The target is a bacterial cupin type-2 domain-containing protein.

Target sequence: MKTITTLLLSLFSLLVYSQEFVGEFNKVRPDSAFENIHIHQISTNPNSTTFAIWVKNKVKIHKHVNHVEHIYITQGEGRFQLGSTTYHIEPGDLIIVPEDTWHGVSVTSDVPLRVISIQTPEFNGIDRIFKD

Starting minibinder: QLTRRERANRLLREIYELVEDAKAKFGMSISNLPPEIQEAIELAQALTLRAEDKDEGFSEDDLRELRSIIRRLRRKIRRIRRNLRRAQ

The predicted pose of the binder on its target:
């Protein structure tokens, strides 16, 4: 939750750089309708960028050449490809995607997959290379 | 002859490198970059997400837009560099 200008005046003494209290993640909802993938940036700074991501169908195989991605599953099920291995994933699973590692997911549940994604270092969405 | 996907990958890589160069010159985080650079990044991300949702991936129009983003980034970075030299 980002503070707004008016609210900041009442809470100014508590504000710290990039500090945010997010609260119950299971209550976070996409802010618009979407066909397949919705990405909401929660926080960013030079060391990391945190997203909430919803997926209805799939994420095509890609890699991040210069980022490590931590993915925590909070809702839904799927088959996650990590390098040459495919894993069944479900809520509570944690995936660590090393730099320069092919990965993607196919959703198998009726509800969308919902994940917390943390990229290190700061991620702008551009460090992506798509496979065939 | 390169496929559209291969051409898109090259263009995305170039955008990534330009943004990293700008971060090194002007600030440590994306939110500290000039608004025009942030807008170019957002457009590139939106194009990439749209292409990811389509079986055909990146279109020729998408590639033209990615090339336009590169030109915008290069112009803005050059302008900022020029202004810094003048201030010294």
């Amino acid at each position: 939750m980002k503070t707004i200008t008016t609210l900041l005046l009442s809470l100014f003494s508590l504000l710290v750089y990039s500090q945010e209290f997010v609260g119950e993640f299971n209550k976070v909802r996409p802010d618009s309708a979407f066909e397949n993938i919705h990405i909401h940036q929660i926080s960013t700074n030079p060391n990391s960028t945190t997203f909430a991501i919803w997926v209805k169908n799939k994420v095509k195989i890609h890699k991040h050449v210069n980022h490590v991605e931590h993915i925590y599953i909070t809702q839904g099920e799927g088959r996650f490809q990590l390098g040459s291995t495919t894993y069944h994933i479900e809520p509570g699973d944690l995936i660590i995607v090393p730099e320069d590692t092919w990965h993607g997911v196919s959703v198998t549940s009726d509800v969308p997959l919902r994940v917390i994604s943390i990229q290190t270092p700061e991620f702008n969405g551009i460090d992506r290379i798509f496979k065939d | 002859q390169l496929t559209r996907r291969e051409r898109a990958n090259r263009l995305l890589r170039e955008i990534y490198e330009l943004v990293e160069d700008a971060k090194a010159k002007f600030g440590m985080s994306i939110s500290n970059l000039p608004p025009e650079i942030q807008e170019a990044i957002e457009l590139a991300q939106a194009l990439t997400l749209r292409a990811e949702d389509k079986d055909e991936g990146f279109s020729e129009d998408d590639l033209r837009e990615l090339r336009s983003i590169i030109r915008r980034l290069r112009r803005k970075i050059r302008r900022i560099r020029r202004n810094l030299r003048r201030a010294q």

Nothing here was measured in an experiment: all structures and effects on binding are computed predictions.

## Variant 1: the loop between the helices

M28→L + S29→K gives a poorer predicted binder than the starting design. Both original residues, in the loop joining the binder's first two helices, rest against the target's P46, and neither replacement keeps a steady contact. The neighbouring binder residue I30 also loses its backbone hydrogen bond to the target's E122. The loop seems to be less well seated, though either change could be responsible.

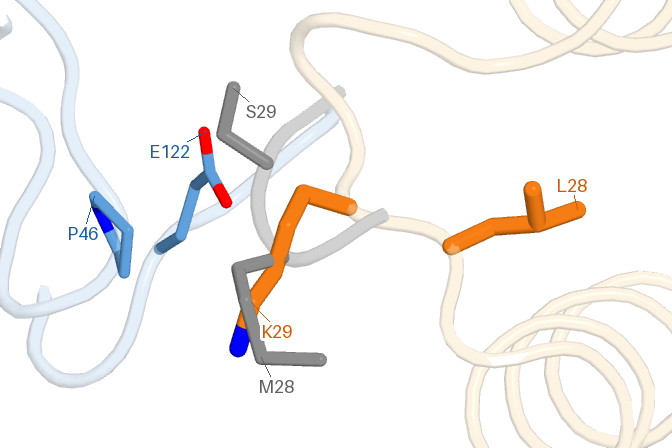
M28→L + S29→K near the target's P46 and E122, with old side chains in gray, new ones in orange and target residues in blue. Here and below, any dashes link polar atoms that lie close in one sampled model; only those that persist from model to model count as bonds in the text.

## Variant 2: positions 12 and 44

L12→Q + A44→L comes out far behind the starting design in the prediction. In helix 1, L12 lies against the target's F130, whereas the polar glutamine hydrogen-bonds to the backbone of target R128. In helix 2, A44 only grazes target I126. Leucine reaches it properly, but binder I15 loses its own contact there, and the loop again lets go of target P46 and the E122 hydrogen bond. Burying a polar group and crowding I126 are both plausible costs.

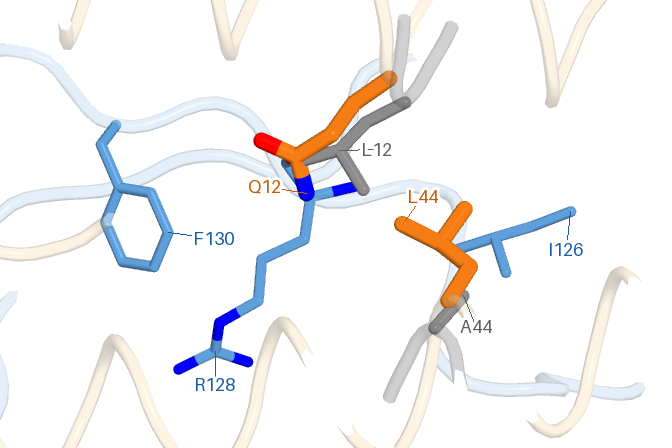
L12→Q + A44→L, with the target's I126, R128 and F130.

## Variant 3: position 30

I30→Q is predicted to bind worse than the starting design. Glutamine still lies against the target's E122 and N124, but the backbone hydrogen bond to E122 is gone. The binder's Y16 and E20 pick up contacts with N124, while its I41 loses N124 and its S29 loses target P46. The new contacts apparently do not make up for the lost ones.

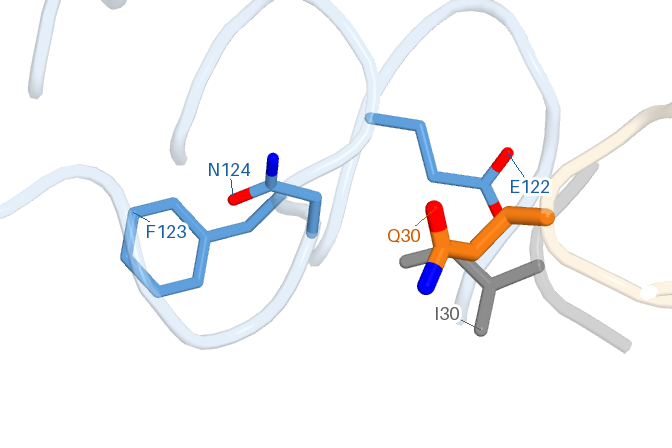
I30→Q beside the target's E122, F123 and N124.

## Variant 4: position 12

L12→M leaves the prediction about level, so the starting design stays. Methionine leans on the target's I126 in place of F130. It is nonpolar, flexible and close to leucine in size, which may let it trade one hydrophobic neighbour for another at little cost.

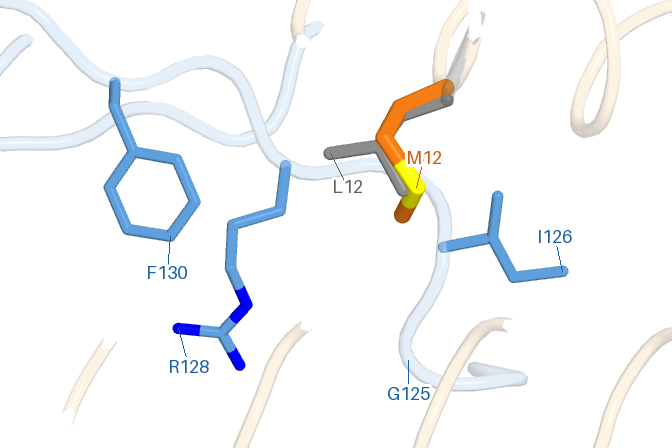
L12→M among the target's G125, I126, R128 and F130.

## Variant 5: positions 12 and 29

L12→W + S29→T is strongly disfavored by the calculation. The original residues touch the target's F130 and P46, respectively, but this variant cannot be placed reliably on the target, so there are no new contacts to interpret. Tryptophan's bulk is a reasonable suspect, although the loop change may also contribute.

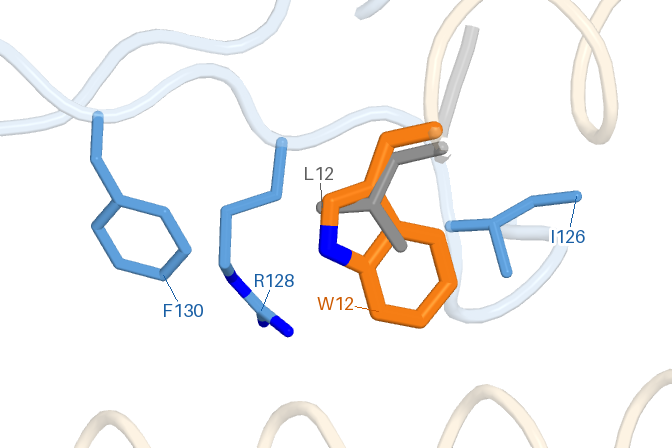
L12→W, with the target's I126, R128 and F130.

## Variant 6: positions 30 and 44

I30→Q + A44→M is predicted to bind about as well as the starting design, and is not kept. Q30 again gives up the backbone bond to the target's E122, but this time it hydrogen-bonds to N124. M44 settles against target I126, while the binder's I15 loses that contact and S29 leaves target P46. Since I30→Q alone fell behind, methionine appears to compensate, perhaps by covering I126 or by helping the glutamine find its partner.

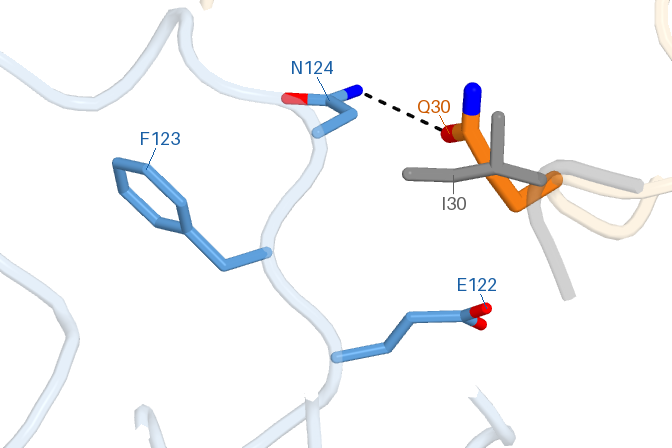
I30→Q, with the target's E122, F123 and N124.

## Variant 7: positions 5 and 44

R5→W + A44→Y is a poorer predicted binder than the starting design. R5, in helix 1, runs along the target's F130, K131 and D132 and hydrogen-bonds to the backbone there, though it sits near the like-charged K60. Tryptophan contacts K60 and F130 without those bonds. Y44 meets target G125 and I126 and bonds to the backbone of I126 and R128.

The whole binder shifts: its N9 and R13 turn toward target D132, giving up contacts around V65, N66 and I129. The large rings may gain local contacts at the expense of the overall fit.

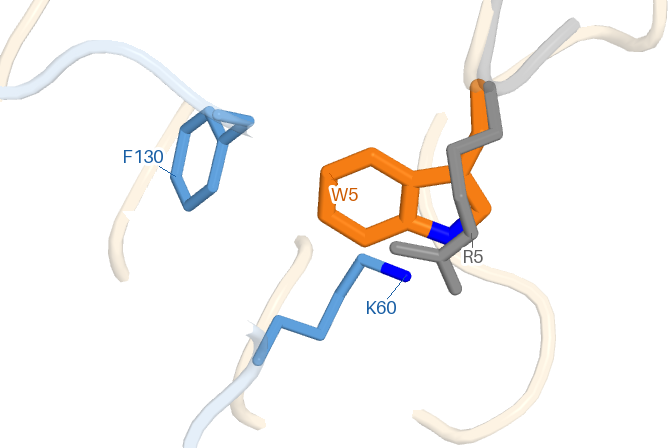
R5→W near the target's K60 and F130, with the old binder laid onto the new pose.

## Variant 8: position 52

E52→L comes out ahead of the starting design in the prediction and becomes the best design so far. The glutamate, in helix 2, touches the target's I37 and K60, hydrogen-bonds to the K60 backbone and forms a salt bridge with R128. Leucine instead nestles among target V59, H62, R128 and F130, with a backbone-to-backbone bond to K60. Nearby, binder T48 gains hydrogen bonds to R128 and the G125 backbone.

A salt bridge is not automatically an asset, because a charge must shed water to enter an interface. This site probably suits a nonpolar side chain better, and R128 still finds a polar partner in T48.

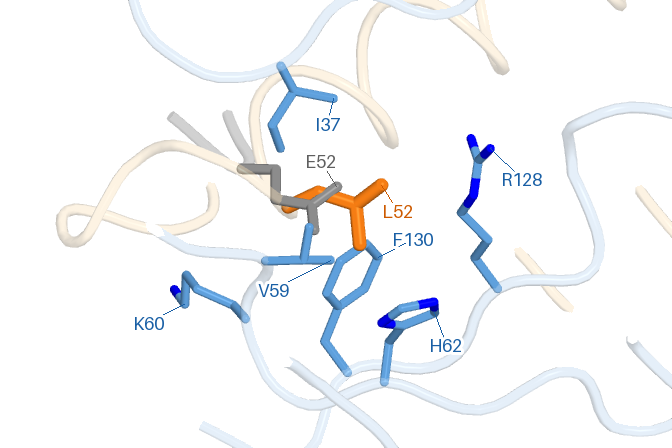
E52→L, with the target's I37, V59, K60, H62, R128 and F130.

## Variant 9: positions 30 and 51

I30→Q + A51→V, added to E52→L, is favored by the calculation, and both changes are carried forward. Q30 trades the backbone bond to the target's E122 for a hydrogen bond to N124. V51, in helix 2, keeps alanine's contact with target F130 and offers the ring more nonpolar surface. The binder's V19 now reaches target I126 and its L49 reaches R128, although L52 slips off V59, among other losses.

Valine is a tempting explanation, given that I30→Q did not help earlier. However, it is not tested alone, and position 52 has changed since then, so the credit belongs to the pair.

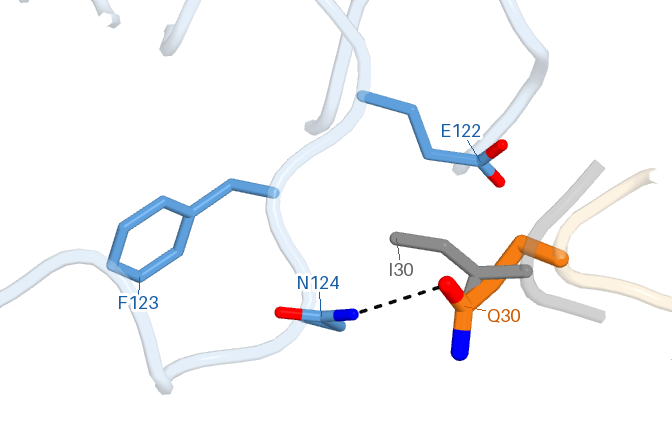
I30→Q next to the target's E122, F123 and N124.

## Variant 10: position 58

F58→R is predicted to bind worse than the best design so far. The binder's F58, in the loop after helix 2, lies against the target's F130. Arginine loses this aromatic contact and brings a positive charge close to target K60, and both effects are likely unfavorable. The binder's V19 and L49 also lose their newly gained contacts.

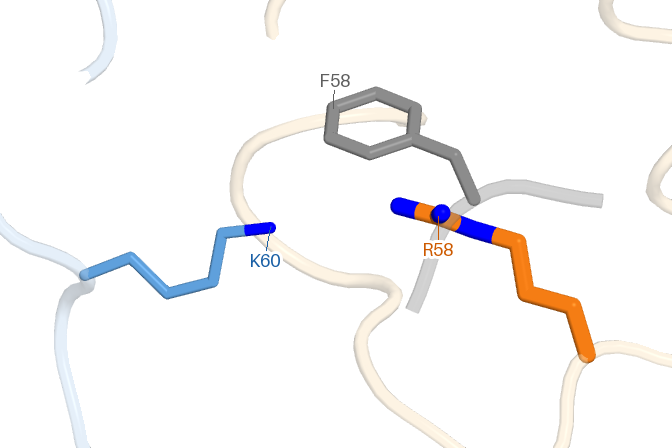
F58→R near the target's K60, with the old binder laid onto the new pose.

## Variant 11: positions 5 and 31

R5→F + S31→G makes no clear difference to the prediction and is set aside. Phenylalanine keeps contact with the target's F130 and D132 and adds K60, but loses arginine's contact and backbone bond with K131. Binder loop position 31 has no steady partner as either serine or glycine. An aromatic ring can evidently be accommodated at position 5, at least in this pairing.

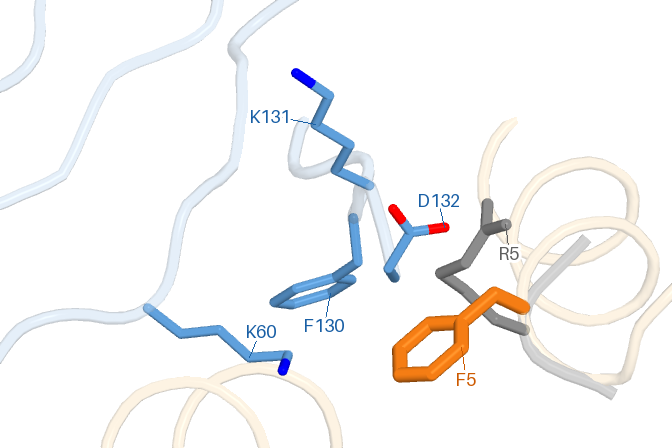
R5→F, with the target's K60, F130, K131 and D132.

## Variant 12: position 12

L12→W, now on its own, falls behind the best design so far in the prediction. Leucine sits against the target's F130, while the much larger tryptophan only brushes I126, R128 and F130. The binder's T48 loses its hydrogen bonds to target G125 and R128, and L49 loses R128 too. The ring probably fits poorly enough to disturb helix 2. Together with the tolerated methionine, this points to a medium-sized nonpolar residue here.

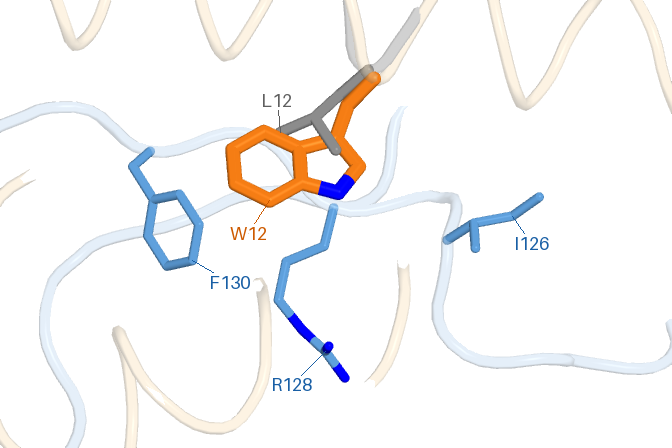
L12→W beside the target's I126, R128 and F130.

## Variant 13: positions 45 and 53

Q45→A + D53→A is a better predicted binder and takes over as the best design so far. Both positions are in helix 2. A45 retains the contact with the target's G125, and its backbone now hydrogen-bonds to R128. A53 keeps its backbone bond to target N36 and rests against I37, replacing aspartate's hydrogen bond to the I37 backbone. Binder L49 moves from R128 to target I39, and the backbones of binder L52 and K54 bond to target K60.

Smaller side chains may let the helix settle closer, and a methyl group suits the nonpolar I37 better than a charge does. The two contributions cannot be separated.

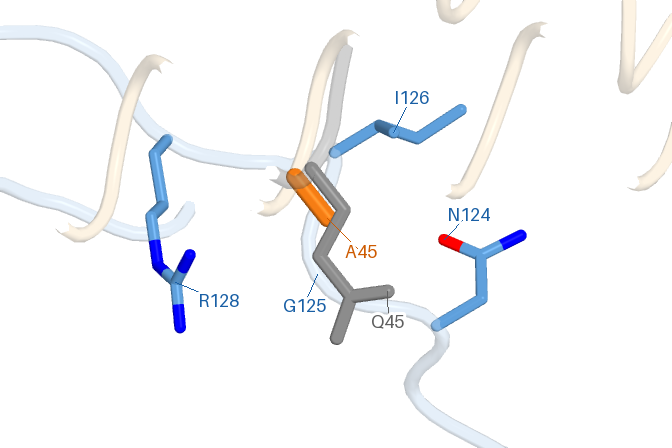
Q45→A, with the target's N124, G125, I126 and R128.

## Variant 14: positions 30 and 53

Q30→L + A53→T is disfavored by the calculation relative to the best design so far. Leucine stays against the target's E122 and N124 but cannot make glutamine's side-chain hydrogen bond. Threonine keeps alanine's contacts with target N36 and I37. Elsewhere, binder I41 loses target I126, and binder D55 loses its backbone bond to K60. The missing N124 bond may matter, as may threonine's branched shape, which is less comfortable in a helix.

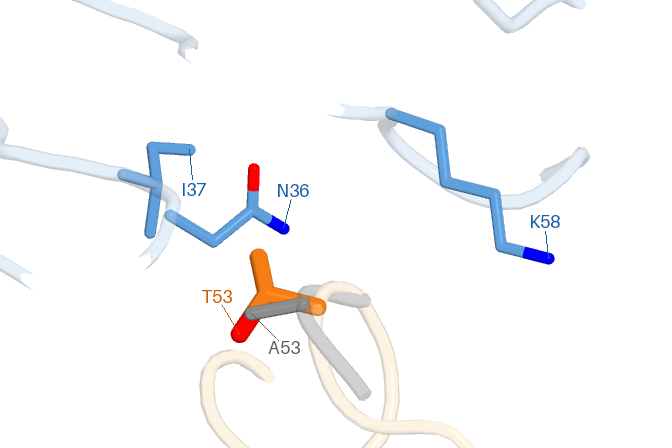
A53→T, with the target's N36, I37 and K58.

## Variant 15: position 54

K54→T comes out about even in the prediction and is not adopted. This binder loop residue loses its salt bridge with the target's E35 but keeps its backbone bond to K60, while binder D55 loses its own bond to K60. The salt bridge seems to add little, as is common for charge pairs exposed to water.

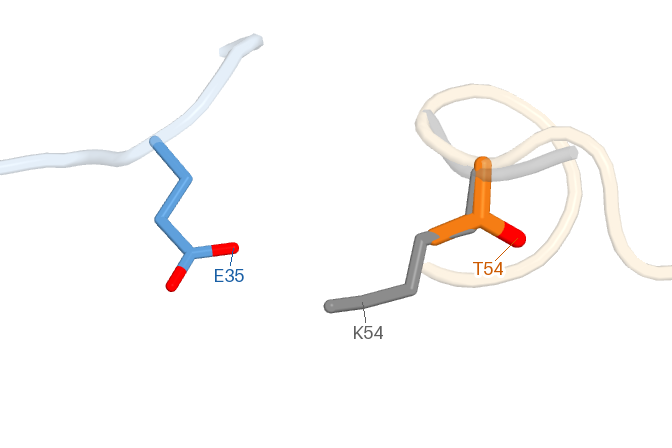
K54→T near the target's E35.

## Variant 16: positions 5 and 48

R5→T + T48→S is predicted to bind much like the best design so far, which stays in place. T5 still touches the target's F130 and D132 but no longer K131. S48 preserves the hydrogen bonds to target R128 and the G125 backbone, along with the F130 contact, and loses only the close packing with R128. This suggests that the hydroxyl at position 48 matters more than the methyl group.

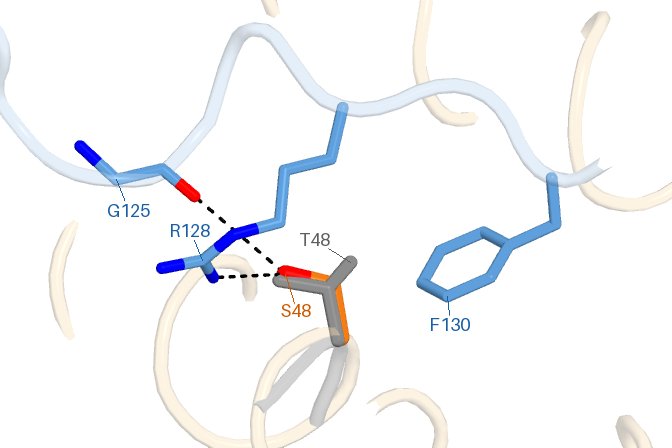
T48→S, with the target's G125, R128 and F130.

## The resulting design

The best design overall is variant 13, carrying I30→Q + Q45→A + A51→V + E52→L + D53→A. It is predicted to bind far better than the starting design, and its interface is modelled with confidence.

Final sequence: QLTRRERANRLLREIYELVEDAKAKFGMSQSNLPPEIQEAIELAAALTLRVLAKDEGFSEDDLRELRSIIRRLRRKIRRIRRNLRRAQ

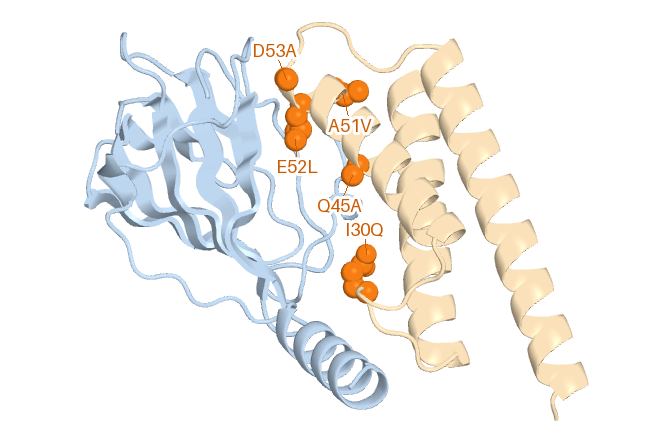
The whole final complex, with the target in pale blue, the binder in pale orange and side chains that differ from the start as orange spheres.

## What this target wants

The predictions favor a nonpolar surface around the target's F130, supplied by the binder's L12, V51, L52 and F58. Leucine in place of glutamate at 52 is the clearest single gain. Position 12 does best with leucine or methionine, and 58 prefers phenylalanine to arginine. The binder's Y16, V19 and I41 cover target I126, while L49 meets target I39.

Polar contacts surround this patch. A small hydroxyl-bearing residue at binder position 48 pairs with target G125 and R128, and glutamine at 30 pairs with N124, though it is favored only in combination. The binder's N9 and R13, never varied, bond to the target's F130 backbone and to N66 and D127, respectively. Alanines at 45 and 53 are favored together, and the binder's backbone at 52 and 54 to 56 holds target K60. Positions 5 and 54 appear more forgiving.

The calculations argue against tryptophan at 12, a positive charge at 58 near target K60, and glutamate at 52. With less certainty, because the changes came in pairs, they also discourage glutamine at 12, leucine or tyrosine at 44, and disturbing the loop at 28 and 29.